User: The target is a glutamine amidotransferase from Pseudomonadota: SFQGINGGARYRGTPVEEVLPVHCLPYDDRVEVPEGFLPQIKTEHPILQGLGGEWPYLLGYNEVELHPQAQLLATVEGSDHPLLAAREVGAGRTLAWTSDLSEHWLPEAFLDWEGYRRFWINSLDWLTRRT

The starting design is a 65-residue minibinder: GKSLFKKLVAMVVLFRDDGDFSSTFRKILEDYIDKNGVTEEIFRIKDEDDDDDVYIFLLKNKEDN

Where do they meet?

Reply: The binder's first strand pairs with the target strand spanning R93 to W97. Its helix lies against target L101 and the helix running from Y116 to T128, while an acidic binder loop approaches target D28 and R30. Every structure and outcome here is a computational prediction, not a measurement. Mutations are always in the binder, and each design is compared with the incumbent, the best so far.

User: Tag the R26Y, L59A, N61D design: better, worse or tie. R26 has no steady contact, L59 rests on target T128, and N61 hydrogen-bonds to target R130 and the T128 backbone.

Reply: Worse, as predicted. Y26 finds no partner, A59 only grazes T128, and D61 forms a salt bridge with R130 but loses the backbone bond. The looser hold on T128 may outweigh the new charge pair.

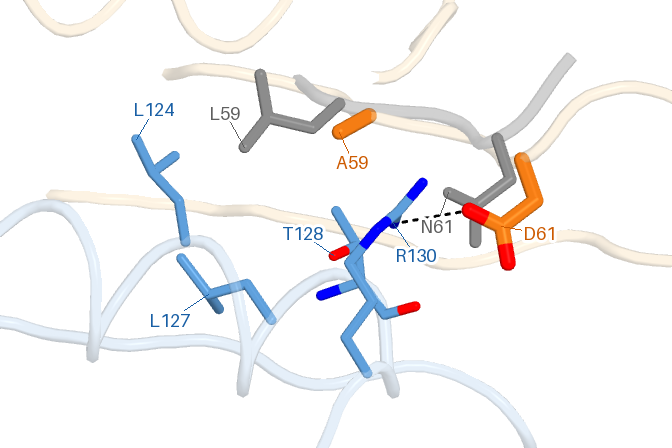
N61D and L59A near target T128 and R130, with old side chains gray, new ones orange and target residues blue. Only one of the repeated predictions is pictured each time, with dashes for its possible hydrogen bonds; some don't hold up in repeat predictions, and the text doesn't count them.

User: What's the likely effect of F25M, Y32S and D50K? F25 lies against target L101 and W120. Y32 covers target L124 and D125 and hydrogen-bonds to D125 and T128. D50 sits near the similarly charged target D28.

Reply: Likely a large loss in binding, with no reliable placement of the binder. Removing both helix aromatics plausibly strips away much of its packing, though the three mutations cannot be separated.

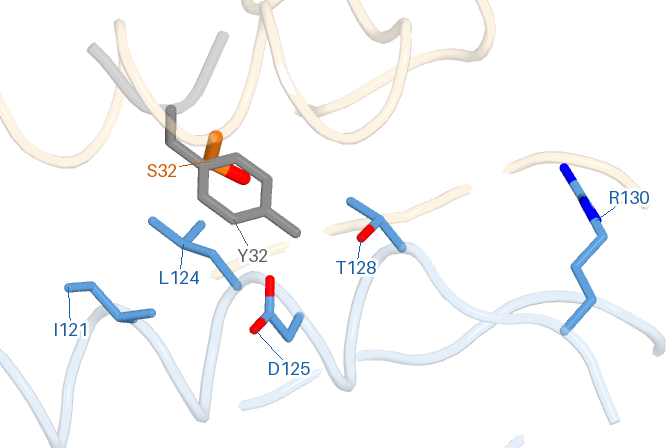
Y32S with target L124, D125 and T128.

User: Could F15H, D17Y and F25H cost the binder some grip? F15 contacts target D100 and L101, D17 has no regular partner, and F25 meets L101 and W120.

Reply: Yes, the predicted grip loosens. H15 only brushes target F2 and D100, Y17 reaches target H104, and H25 keeps its neighbours and adds Y116. Binder R16 loses its salt bridge to target E32. Histidine is probably too polar for the patch around L101.

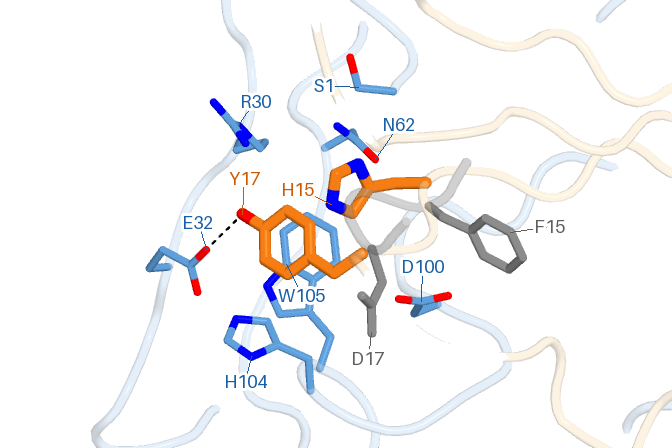
F15H and D17Y with target D100, H104 and W105.

User: Do Y32N and V54Y push affinity up or down? Y32 grips target L124, D125 and T128, while V54 makes no lasting contact.

Reply: Down, in the model. N32 just skims target I121 and L124, Y54 engages nothing, and the binder shifts, rearranging its strand contacts. Asparagine seems too short to replace tyrosine's ring and hydroxyl.

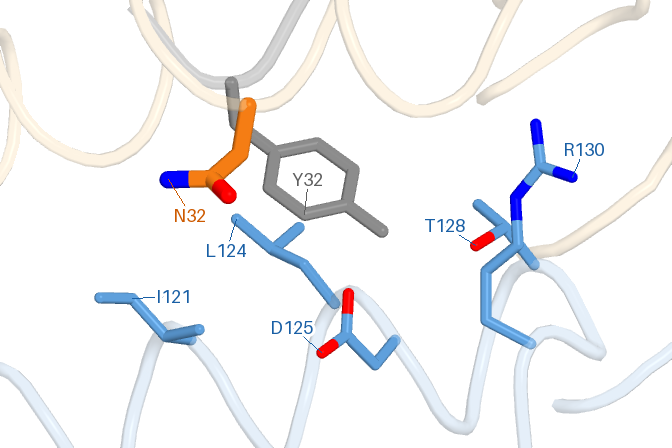
Y32N with target I121, L124, D125 and T128.

User: I only have budget for improvements. Do I45L and D50E qualify? I45 leans on target Y11, and D50 is near target D28.

Reply: They don't; predicted binding is flat. L45 still meets Y11, and E50 lightly touches target F2. Both swaps preserve side-chain chemistry, which may explain the tie. The starting design remains the incumbent.

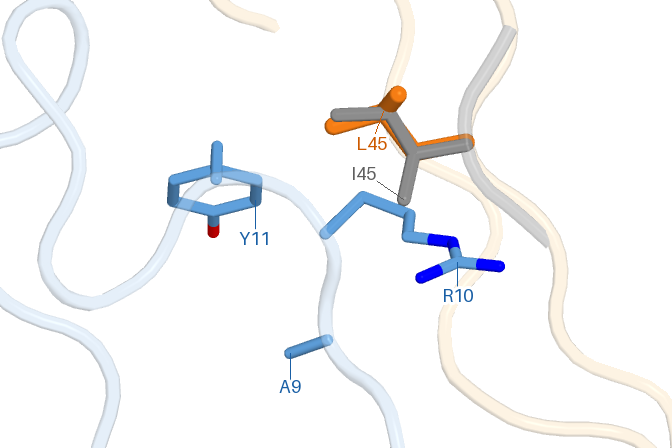
I45L beside target Y11.

User: With F21M, F25Y and I56R, would the complex be more or less stable? Both phenylalanines touch target L101, F25 also meets W120, and I56 rests on target V16.

Reply: Less stable, by prediction. M21 hardly reaches L101, Y25 keeps both partners, and R56 contacts target Y11 and V16 and hydrogen-bonds to the A9 backbone. The binder shifts, and its M11 leaves W120. Thinner hydrophobic packing around L101 and W120 could be responsible.

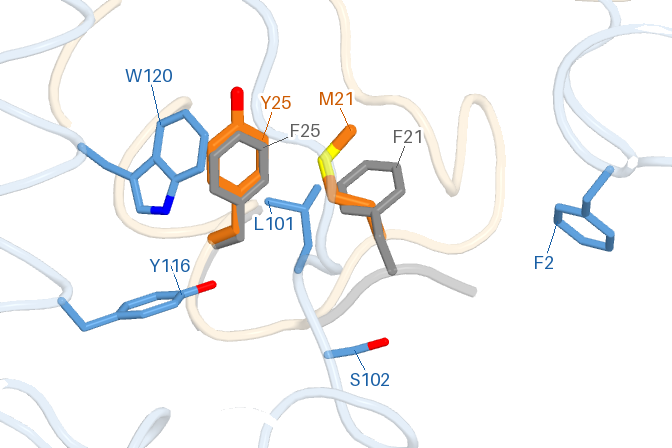
F25Y and F21M with target L101, Y116 and W120.

User: Better, worse or tie for Y32L, E41R and D52Y? Y32 holds target L124, D125 and T128, E41 has no steady partner, and D52 forms a salt bridge with target R30.

Reply: Predicted to be far worse, with no trustworthy binding arrangement. Leucine cannot make tyrosine's side-chain hydrogen bonds, and Y52 cannot form a salt bridge. Either might matter, but every design replacing Y32 so far has lost.

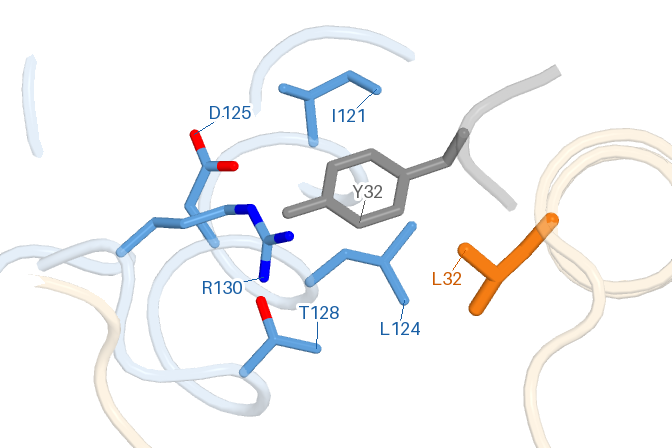
Y32L, overlaid on the earlier design's pose, with target L124, D125 and T128.

User: What should I expect from A10G and V12L in the first strand? A10 makes backbone hydrogen bonds with target R93 and L95. V12 makes them with L95 and W97, and touches target L20.

Reply: Likely a gain in binding, so this becomes the incumbent and both mutations carry forward. G10 keeps the R93 bond, and L12 keeps L20 and the L95 bond, but the other backbone links go. These contacts don't explain the gain. Perhaps flexible glycine and longer leucine let the strand settle better.

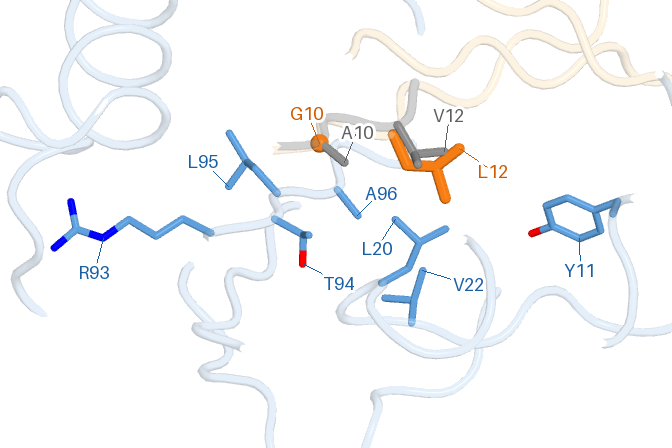
V12L and A10G with target L20, R93 and L95.

User: Could D17S, D18N and F25I weaken the hold? In the new incumbent, D17 is near the like charge of target D100, D18 grazes target H104, and F25 contacts L101 and W120.

Reply: Yes, the modelled hold weakens. S17 brushes D100, N18 touches nothing steadily, and I25 meets L101, Y116 and W120. Binder I28 moves from Y116 to W120, and binder D52 loses its R30 salt bridge. Branched isoleucine may fill this site less well than a flat ring.

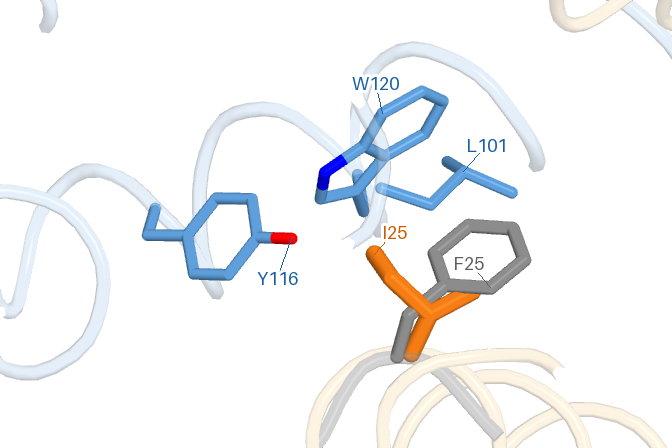
F25I with target L101, Y116 and W120.

User: I'd welcome your opinion on whether F15L, E48D and D52N move affinity up or down. F15 touches target D100 and L101, and E48 is unengaged. D52 pairs with target R30 but lies near D28 and D29.

Reply: Neither direction, the prediction suggests. L15 lies against target C24, N62, V64 and T98, D48 grazes target R10, and N52 grazes D28. Losing the salt bridge may be offset by relieving repulsion.

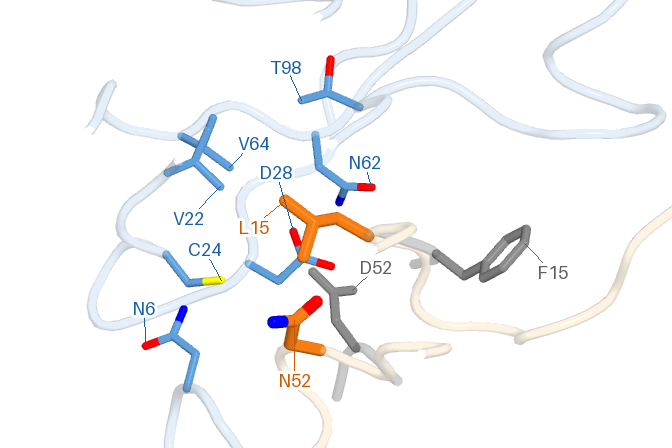
F15L and D52N with target C24, D28, N62 and V64, the old binder overlaid on the new pose.

User: Would F25H, D49L and I56S earn a place in my budget? F25 sits on target L101 and W120, D49 has no regular contact, and I56 covers target V16.

Reply: They wouldn't; predicted binding falls sharply, and the binder's position becomes uncertain. Two hydrophobic contact residues turn polar together, which probably undermines separate parts of the interface.

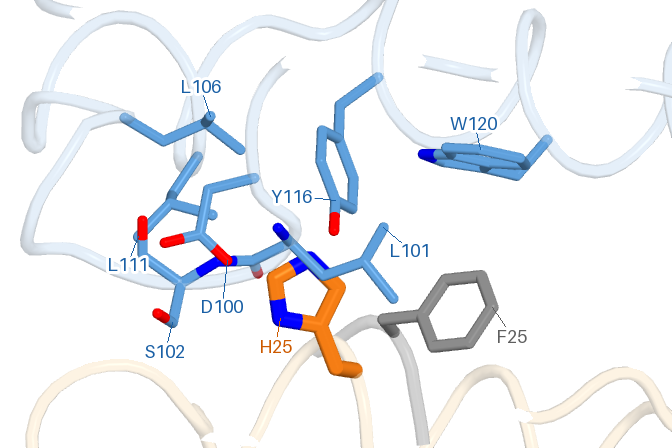
F25H, overlaid on the earlier design's pose, with target L101, Y116 and W120.

User: Would V13K and F15R make the complex more or less stable? Both old residues touch target L101, and F15 also meets D100.

Reply: Less stable, computationally. R15 forms a salt bridge with D100, but K13 only skims target N62, W97 and L101, and the binder shifts. A charged lysine probably suits this hydrophobic stretch of the strand poorly.

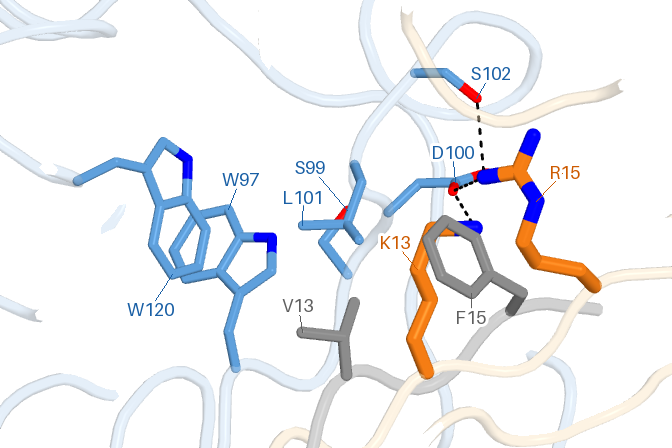
F15R and V13K with target W97, D100 and L101.

User: How would you tag V9L, R16Y and F25I? V9 touches target L127, R16 lies against target W105 and the similarly charged R30, and F25 meets L101 and W120.

Reply: Far worse, by prediction. L9 moves to target T128, Y16 meets L101, and I25 keeps its partners. Binder I28 loses Y116, and binder N61 loses the T128 backbone bond. F25I again accompanies disturbed helix packing, though that alone doesn't explain so large a drop.

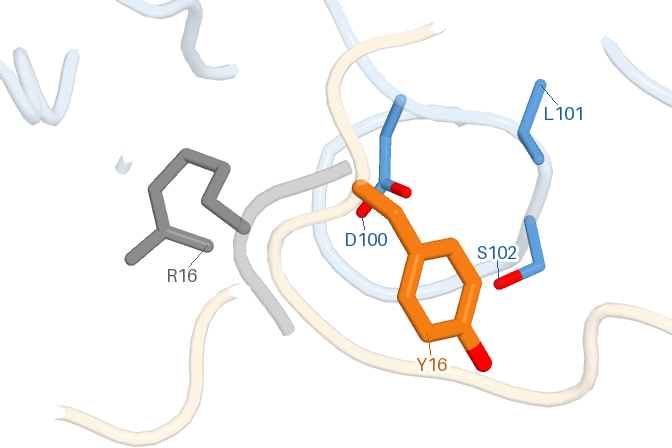
R16Y with target D100, L101 and S102, the old binder overlaid on the new pose.

User: What's the likely effect of S22V, E48D and F57G? S22 touches target S102, while the other two have no steady contact.

Reply: Likely a loss in binding. V22 leaves S102, D48 brushes target G4, and G57 contacts nothing. Binder I56 loses target V16, and binder K35 nears the positive target R117. Glycine may loosen the strand carrying I56, so even a residue without target contacts could matter.

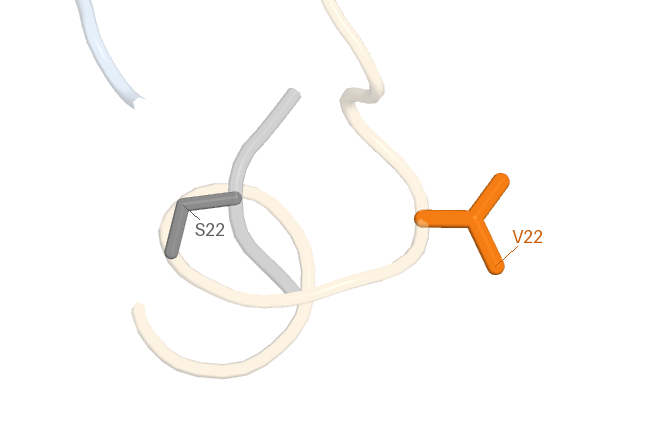
S22V, with the old binder overlaid on the new pose and no target residue close enough to draw.

User: Could L14V and F15R cost some grip? L14 makes a backbone hydrogen bond with target W97, and F15 touches D100 and L101.

Reply: No, the predicted grip stays about as before. V14 nestles against W97 and L101, R15 grazes target N62, S99 and W105, and binder S22 gains a backbone bond with L101. Arginine is tolerated here, which points to V13K as the likelier problem in the earlier pairing.

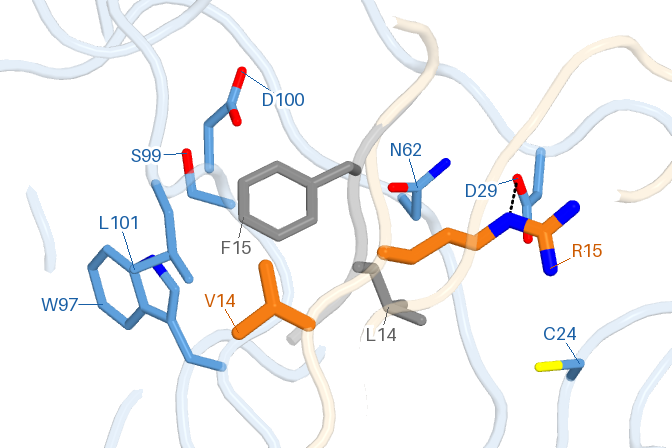
F15R and L14V with target N62, W97, S99 and L101.

User: Do R16S, T24K and D50K send affinity up or down? R16 lies against target R30 and W105, T24 touches target Y116, and D50 now has no steady partner.

Reply: Up, in the prediction, making this the incumbent. S16 makes no lasting contact, removing a positive charge beside R30. K24 keeps Y116 and hydrogen-bonds to the target L111 backbone. K50 forms a salt bridge with target D29 and bonds to the L25 and Y27 backbones. Better charge matching plausibly helps, though no mutation is isolated. D50K's earlier poor showing may therefore reflect its companions, F25M and Y32S.

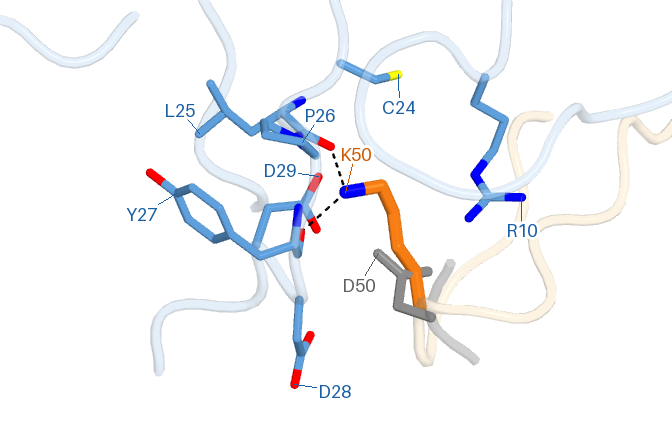
D50K with target L25, Y27, D28 and D29.

User: Which design is best overall?

Reply: The one carrying A10G, V12L, R16S, T24K and D50K, predicted to bind far better than the start, with a confidently modelled interface: GKSLFKKLVGMLVLFSDDGDFSSKFRKILEDYIDKNGVTEEIFRIKDEDKDDDVYIFLLKNKEDN

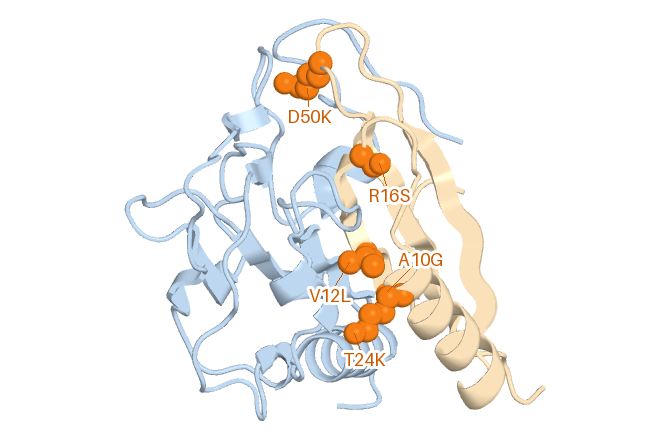
The final complex, with the target pale blue, the binder pale orange and changed side chains as orange spheres.

User: What does this target want from a binder?

Reply: The predictions favor a hydrophobic strand paired with target R93, L95 and W97. In the final model, binder V9, M11 and V13 make those backbone bonds, a shift of one residue from the start, while L12 reaches target W120 and L127.

On the binder helix, they favor phenylalanine at 25 against target L101 and W120, and tyrosine at 32, whose ring covers target L124 and whose hydroxyl can bond to D125 and T128. Every design replacing either fares worse, although always alongside other mutations. Hydrophobic binder F21, I28, I56 and L59 add packing, with N61 bonding to target T128 and R130.

At the edges, they favor lysine at 50 facing acidic target D29, lysine at 24 reaching a target backbone carbonyl, and a small neutral residue at 16. Positions 15 and 45 tolerate some change. They argue against charge at 13, polar replacements for hydrophobic contacts, glycine at 57, and trading good packing for a salt bridge.